The binder covers a mostly helical patch on a bacterial NifU C-terminal domain-containing protein, part of the NIF system for FeS cluster assembly. Aromatic and aliphatic side chains share this surface with polar ones. The structures and binding effects described here all come from computation, and none has been measured.

The target sequence is MIEHNHDIADEQERMQALIENISAYIEQYHGGWVKLISFEGSTVEVALGGACDGCPLTETTLQGWVAGTVRQFFPEVKTIKAV

The starting 94-residue minibinder is SPVRRFRIVANKAIDRVLAKIKKGEPNLKEKAVKIFRKKLGDFLKKQDPNDPDVIEIRKIADDFMKDLENGEFKSGEELGYLLMLFKVTVELNL

Here is the predicted structure of the unmutated complex.
């Protein structure tokens, strides 16, 4: 691979792209959305909306899909939380 | 570059299979395998096999094809998740 990840800005852009793809998936199959609020150190904060907002199944979806997917691409992330 | 062209090929194939999922077509796994095997295979045949970018593309494509061919998908949603993972991999790891 010729392209290198050189700094924190690259990691922010990569996390943003990841969350956008997760959101597109959730929108298609569950009618909700997720947005990146912050990515600081090992902590990712997201916002949920639409059909995802306030539903217990929505919280399970966040834990199952968002957390697993984020850690697959960013193994250093230790905390994923909804705000 | 081969990376940019691969992203186009991969995303078009992904969108084609996603459309079939939305339509509720039968035999989604078999159809997806045929589409990706042809599109990714045809792309890779045209590339310089010693190009470092092509080597990485081939690894990503091979890993995806193994997951697709070996996977058991009880619903279009499960296939859709694998497709999302591939899309992100192509976007972020290339």
């Amino acid at each position: 691979m010729i392209e290198h990840n050189h700094d924190i800005a690259d990691e922010q852009e990569r996390m943003q792209a990841l969350i956008e793809n997760i959101s597109a998936y959730i929108e298609q199959y569950h009618g909700g959305w997720v947005k990146l609020i912050s990515f600081e150190g090992s902590t990712v904060e997201v916002a949920l909306g639409g059909a995802c907002d306030g539903c217990p199944l929505t919280e399970t979806t966040l834990q199952g899909w968002v957390a697993g997917t984020v850690r697959q691409f960013f193994p250093e992330v230790k905390t994923i939380k909804a705000v | 570059s081969p990376v940019r062209r691969f992203r186009i090929v991969a995303n078009k194939a992904i969108d084609r299979v996603l459309a079939k999922i939305k339509k509720g077509e039968p035999n989604l796994k078999e159809k997806a395998v045929k589409i990706f095997r042809k599109k990714l295979g045809d792309f890779l045949k045209k590339q310089d096999p010693n190009d470092p970018d092509v080597i990485e593309i081939r690894k990503i494509a091979d890993d995806f094809m193994k997951d697709l061919e070996n996977g058991e998908f009880k619903s279009g949603e499960e296939l859709g998740y694998l497709l999302m993972l591939f899309k992100v991999t192509v976007e972020l790891n290339l």

The binder's fourth helix makes most of the contacts, running across target Tyr25, Asn21 and Phe73, while its first helix touches target Tyr29. Each mutant is made from the working design, the best so far, and compared with it. Substitutions are always in the binder, and the residues they contact are the target's.

The first mutant is Leu18Lys + Asp67Lys. Binder Leu18, in helix 1, grazes Gln28 and Tyr29, while Asp67, in helix 3, has no steady contact. The pair is predicted to improve binding and becomes the working design. Lys18 only brushes Gln28 and Lys67 stays clear, so contacts do not explain the gain.

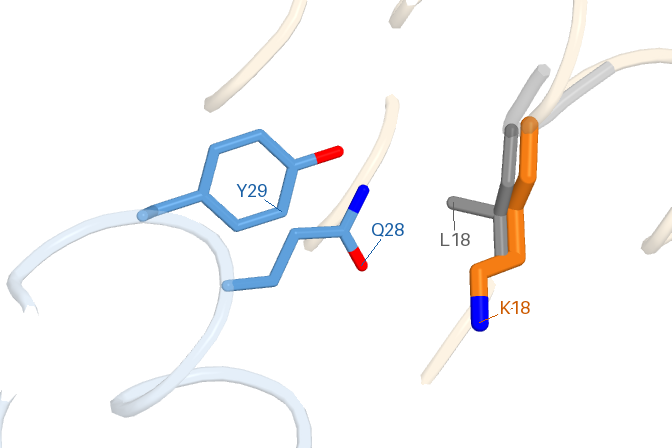
Leu18Lys near target Gln28 and Tyr29, with the old side chain gray, the new one orange and target residues blue. Here and below, any dashes link polar atoms that lie close in one sampled model; the description keeps to bonds found in a majority of the models.

Pro2Val changes a residue at the start of helix 1 with no lasting target contact. This variant is computed to bind about as well as the working design, which stays unchanged. Valine is equally uninvolved in the interface.

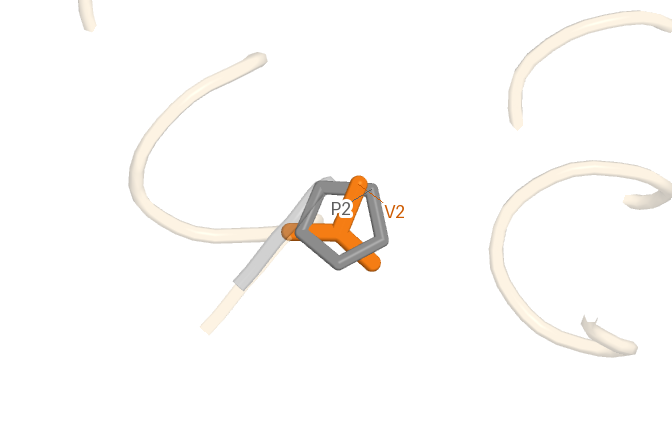
Pro2Val, with no target residue near enough to draw.

Val88Gln replaces a helix 4 side chain nestled against target Leu18, Asn21 and Phe73. After this substitution, the binder is predicted to bind far more loosely. No reliable pose emerges. A longer, polar side chain probably fits poorly in this largely greasy spot.

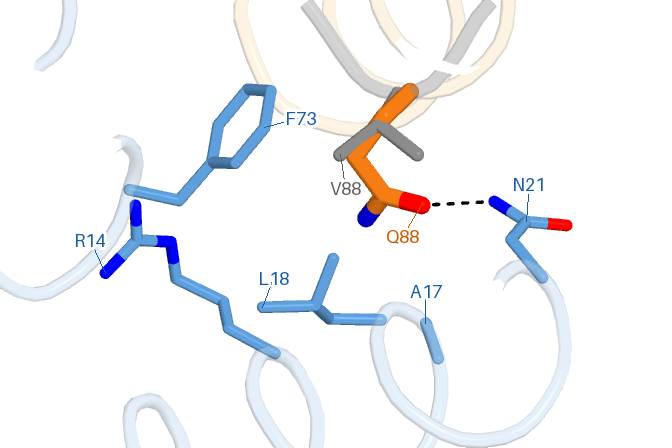
Val88Gln among target Leu18, Asn21 and Phe73.

Tyr81Met removes a helix 4 ring that rests on Tyr25 and hydrogen-bonds to Thr69 and Gln72. It makes no appreciable difference to predicted binding and is not kept. Methionine lies against Tyr25 and Trp65, so nonpolar packing may make up for the lost hydrogen bonds.

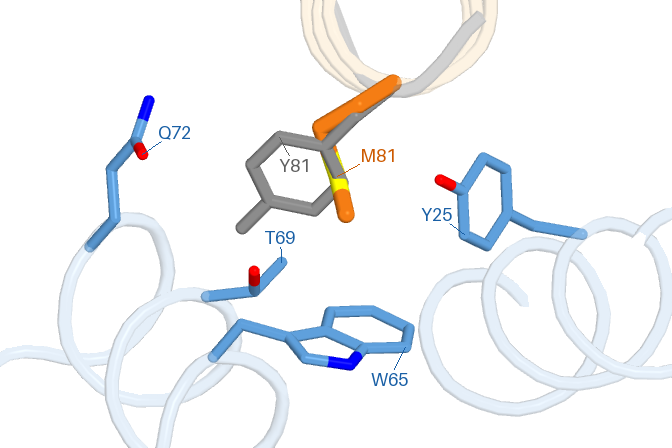
Tyr81Met beside target Tyr25, Trp65, Thr69 and Gln72.

In Ile21Phe + Leu85Val + Asn93Met, the original residues touch Tyr29, pack against Phe73 and hydrogen-bond to Arg14, respectively. This variant is modelled as a weaker binder than the working design. Phe21 and Val85 keep their partners, but Met93 loses Arg14, and binder Tyr81 trades its bond to Gln72 for packing on Thr69. The missing polar contacts may matter, though no single substitution can be blamed.

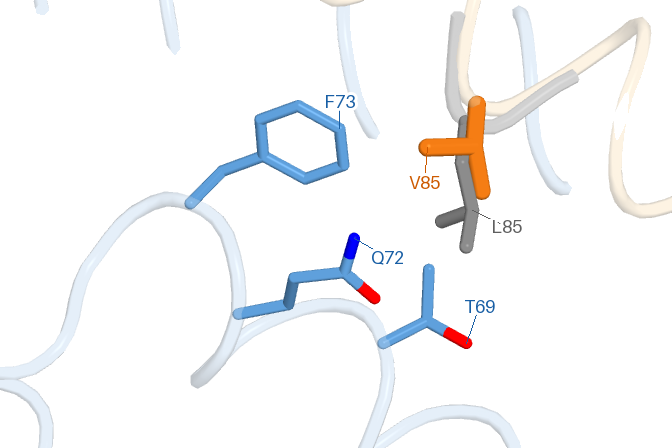
Leu85Val near target Thr69, Gln72 and Phe73.

Tyr81Met + Leu85Phe + Thr89Ala alters three helix 4 positions: Tyr81 contacts Tyr25, Thr69 and Gln72, Leu85 sits against Phe73, and Thr89 skims that same ring. With these changes, the binder is expected to bind much more loosely. Met81 packs against Tyr25 and Trp65, Phe85 against Thr69 and Phe73, and Ala89 still skims Phe73. Since Tyr81Met alone is neutral, suspicion falls on the other two or on the combination.

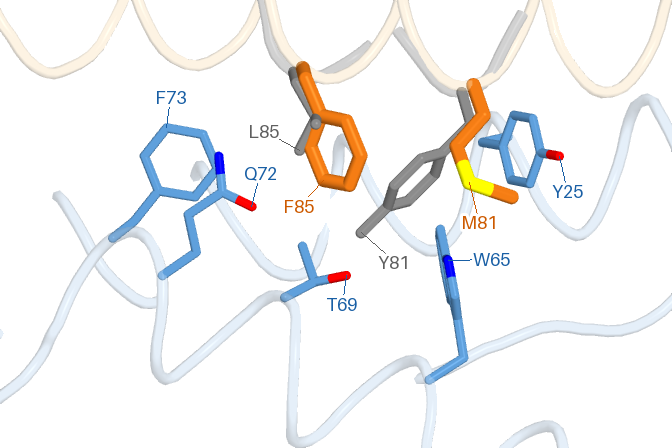
Tyr81Met + Leu85Phe with target Tyr25, Trp65, Thr69 and Phe73.

Pro2Val + Ile8Arg + Lys18Glu lies wholly in helix 1, where, of the three, only Lys18 touches the target, lightly, at Gln28. The set improves predicted binding and is carried forward. None of the new residues makes a steady contact, although binder Met84 now packs against Tyr25. The effect may be indirect, and its source is unresolved.

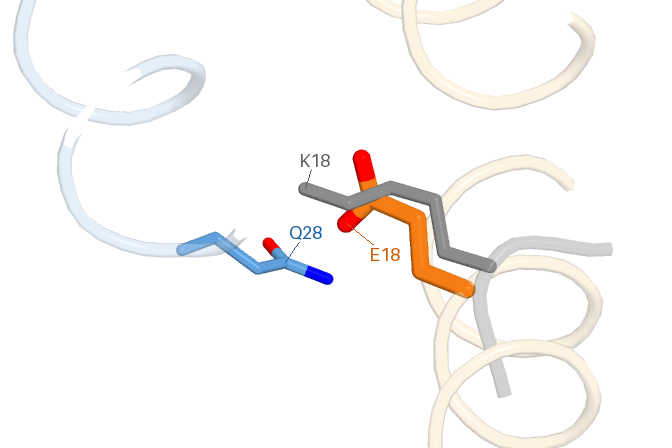
Lys18Glu near target Gln28.

Lys87Gln + Val88His + Asn93Phe changes the valine seated on target Leu18, Asn21 and Phe73, plus two residues that just reach Asn21 and Arg14. The variant is computed to be a far weaker binder, with no dependable pose. As with Val88Gln, position 88 receives something larger and more polar, a plausible cause that this triple cannot isolate.

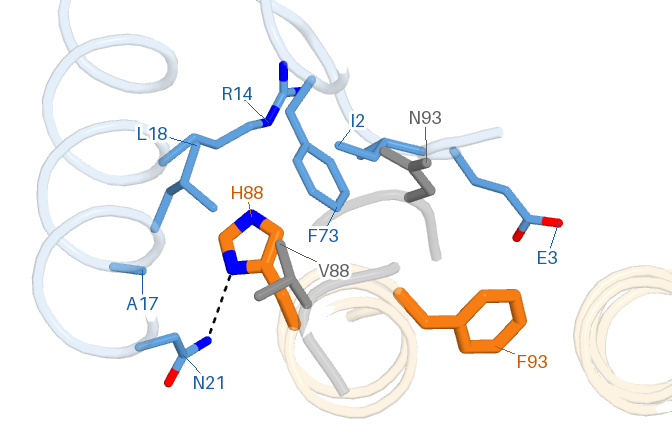
Val88His + Asn93Phe with target Arg14, Leu18, Asn21 and Phe73.

In Ile21Met + Lys22Val + Glu91Arg, binder Ile21 and Lys22 start out against Tyr29 and Gln28, and Glu91, in helix 4, hydrogen-bonds to Asn21. After these substitutions, predicted binding is looser. Both helix 1 contacts fade, and Arg91 lies against Ala17 without the hydrogen bond. Any of these losses could contribute.

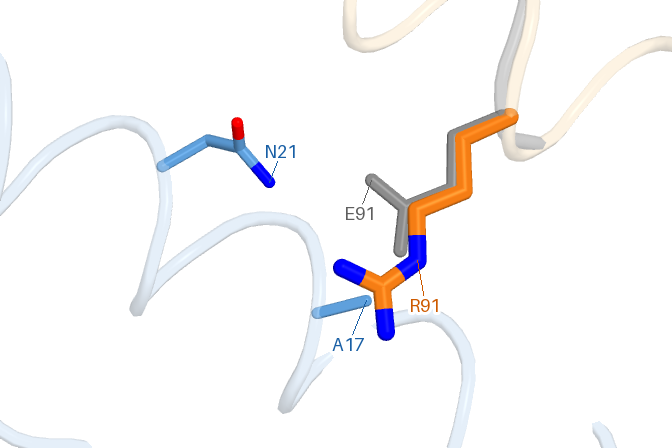
Glu91Arg beside target Ala17 and Asn21.

Tyr81Lys + Leu85Ile + Asn93Tyr comes next. Tyr81 now packs against Tyr25 and Trp65 while bonding to Thr69 and Gln72, Leu85 contacts Gln72 and Phe73, and Asn93 grazes Arg14. The combination is predicted to impair binding severely. Lys81 and Ile85 keep the packing, and Tyr93 reaches His4 and Phe73, even bonding to the latter's backbone. Those additions may be outweighed by placing a charge among aromatic rings and losing Tyr81's hydrogen bonds.

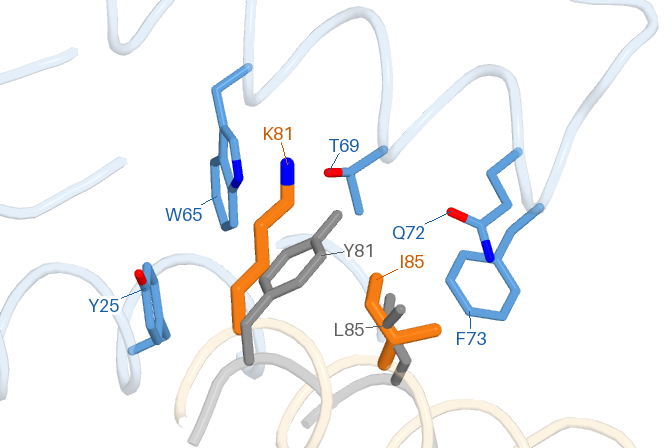
Tyr81Lys + Leu85Ile with target Tyr25, Trp65, Gln72 and Phe73.

Tyr81Arg changes only that tyrosine, with its two aromatic neighbors and two hydrogen bonds. This variant is modelled as weaker than the working design. Arginine still lies on Tyr25 and Trp65 but makes neither bond. Binder Met84 gains Trp65, while binder Glu77 loses a backbone hydrogen bond to Tyr25. Because methionine also forgoes Tyr81's bonds and is tolerated, the positive charge is the likelier problem.

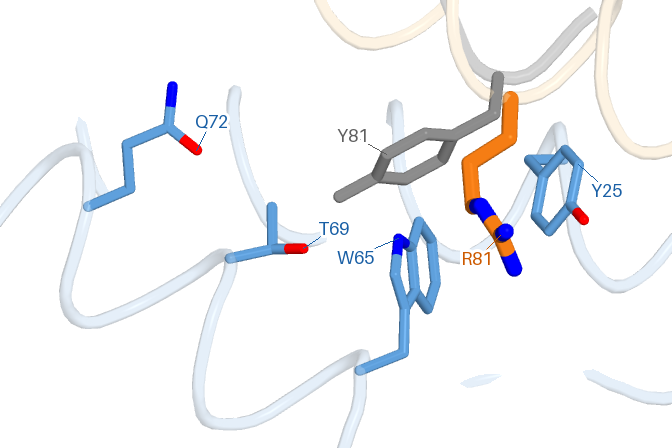
Tyr81Arg beside target Tyr25, Trp65, Thr69 and Gln72.

Tyr81Met + Leu85Phe replaces the same tyrosine and the leucine touching Gln72 and Phe73, leaving Thr89 intact. With this pair, the binder is expected to bind more loosely. Met81 keeps Tyr25 and Trp65, Met84 gains Trp65, and Phe85 contacts Thr69 and Phe73 but not Gln72. Phenylalanine may sit awkwardly here, at least beside Met81. The drop is smaller than with Thr89Ala included, but the working design has also changed.

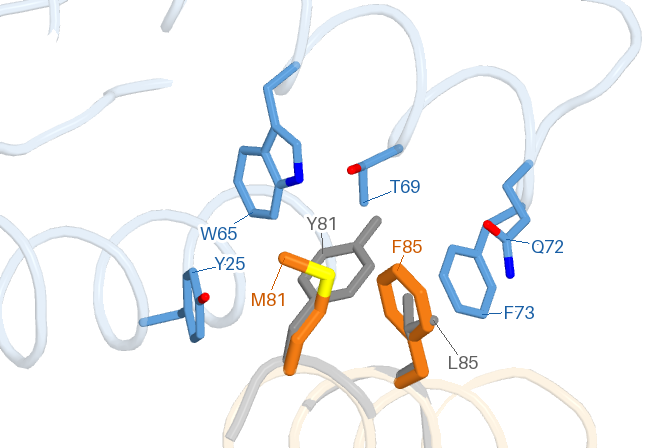
Tyr81Met + Leu85Phe against target Tyr25, Trp65, Thr69 and Phe73.

Met84Gln + Lys87Ser takes a helix 4 methionine packed against Asn21 and Tyr25 and a lysine at the fringe of Asn21. The pair sharply impairs predicted binding, leaving no trustworthy pose. Swapping a central nonpolar side chain for an amide is the more plausible cause, though neither change is tested alone.

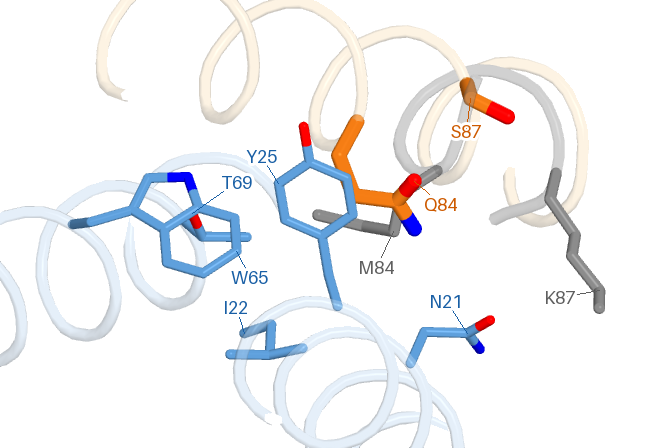
Met84Gln + Lys87Ser near target Asn21, Tyr25 and Trp65.

Leu85Tyr puts a phenol ring where leucine meets Gln72 and Phe73. This variant is predicted to be a stronger binder and becomes the working design. Tyr85 keeps both partners, but the pose shifts. Binder Ile14 now packs against Tyr25 and Tyr29, and binder Glu18 hydrogen-bonds to Tyr25, while binder Ile21 leaves Tyr29 and Glu77 loses its bonds to Tyr25. The gain may come from this reseating. Ring size alone seems insufficient, given the phenylalanine mutants, though both of those also carry Met81.

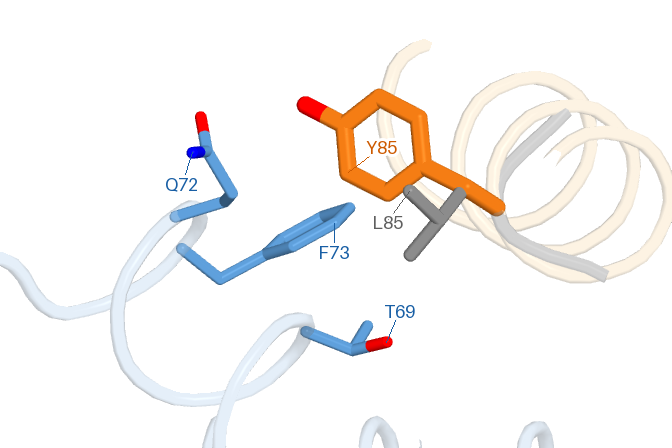
Leu85Tyr near target Thr69, Gln72 and Phe73, with the old binder overlaid on the new pose.

Thr89Ile enlarges a residue that only skims Phe73. After this substitution, the binder is computed to bind far more loosely. Isoleucine does pack against Phe73, but the pose moves: binder Glu18 loses its hydrogen bond to His30, Glu77 leaves Leu57, and Tyr81 loses its bond to the Thr69 backbone. One added contact appears to cost several elsewhere.

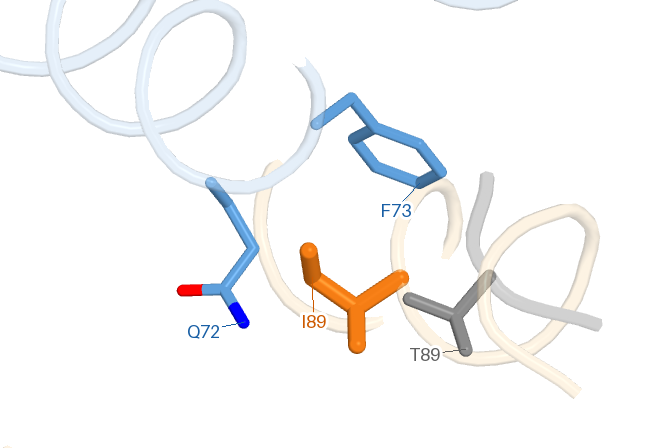
Thr89Ile beside target Gln72 and Phe73.

Glu91Gln neutralizes a side chain that now only brushes Asn21. It is predicted to impair binding. Glutamine lightly touches Ala17 and Asn21, and the binder slips toward its earlier pose. Its Ile21, Lys22 and Glu77 regain contacts, while Ile14 leaves both tyrosines and Glu18 loses its bond to Tyr25. The charge may help set the pose, though local contacts do not show how.

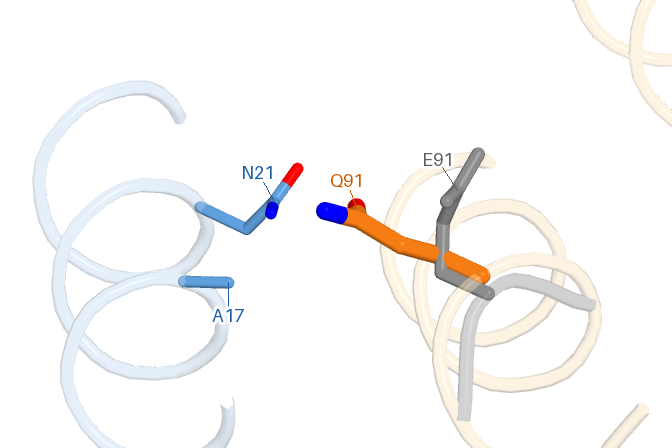
Glu91Gln near target Ala17 and Asn21, with the old binder overlaid on the new pose.

In Tyr81Trp + Met84Ile, both original residues lie against Trp65, with Tyr81 also bonding to the Thr69 backbone and Met84 touching Tyr25. The variant is modelled as a much weaker binder and has no credible pose. A bulkier ring and a rigid, branched side chain may together crowd Trp65.

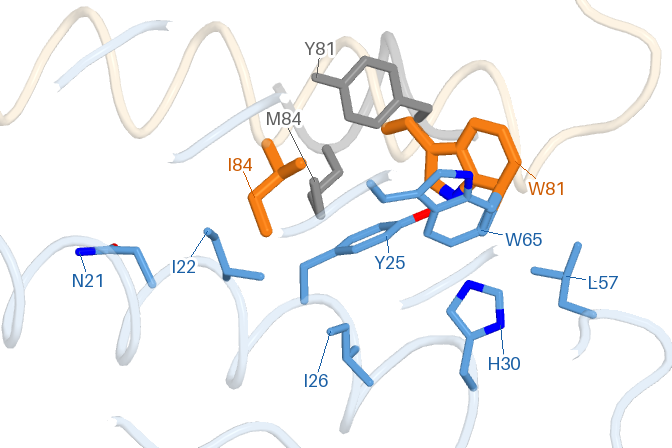
Tyr81Trp + Met84Ile among target Tyr25, Leu57 and Trp65.

Glu18Met + Lys22Met + Tyr81Phe spans both contacting helices. Glu18 hydrogen-bonds to Tyr25 and His30 and packs against Tyr25 and Tyr29, Lys22 grazes Tyr29, and Tyr81 contacts Trp65 and the Thr69 backbone. After these changes, predicted binding is far looser. Met18 retains only Tyr29, Met22 brushes Tyr29 and Pro56, and Phe81 retains only Trp65. Binder Ile14 leaves Tyr25, although Gly80 gains a backbone bond to it. Removing the hydrogen-bonding groups at both 18 and 81 plausibly explains the loss.

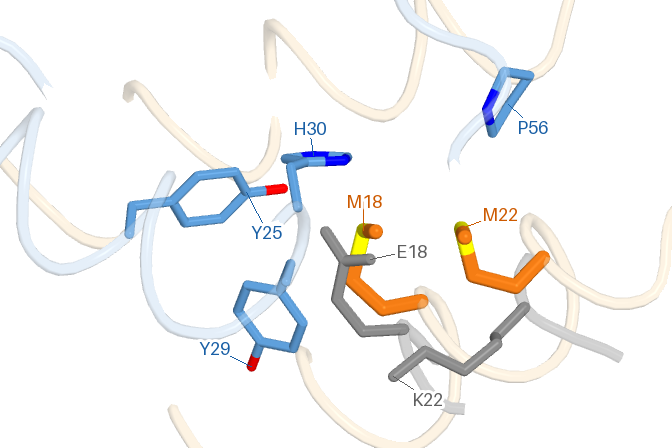
Glu18Met + Lys22Met near target Tyr25, Tyr29, His30 and Pro56.

The best design overall carries Pro2Val + Ile8Arg + Leu18Glu + Asp67Lys + Leu85Tyr. It is predicted to bind far better than the start, with a confidently modelled interface.

Its sequence is SVVRRFRRVANKAIDRVEAKIKKGEPNLKEKAVKIFRKKLGDFLKKQDPNDPDVIEIRKIADDFMKKLENGEFKSGEELGYLLMYFKVTVELNL

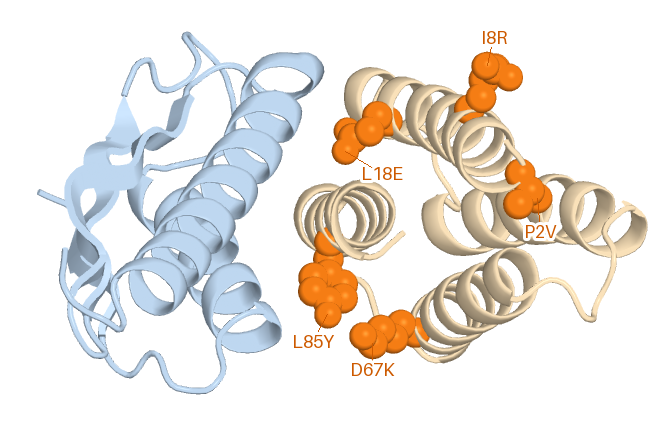
The final complex, with the target pale blue, the binder pale orange and side chains that differ from the start as orange spheres.

For this target, the predictions favor a largely nonpolar helix 4 face with a few well-placed polar groups. Binder position 88 suits a compact hydrophobe such as valine against target Asn21, Ile22 and Phe73, with binder Leu92 covering the neighboring patch. Position 84 appears to want a flexible nonpolar chain on target Tyr25 and Trp65. Tyrosine suits 85, against target Gln72 and Phe73, and also 81, where it packs on Trp65 and bonds to the Thr69 backbone, although methionine is tolerated there in the earlier pose. From helix 1, Ile14 covers target Tyr25 and Tyr29, and Glu18 supplies hydrogen bonds to Tyr25 and His30.

The predictions argue against larger polar side chains at 88, positive charge at 81, extra bulk at 89, removing the charge at 91 and, less certainly, a polar residue at 84. They favor judging each substitution by its effect on the whole pose, since a new local contact can come with losses across the interface.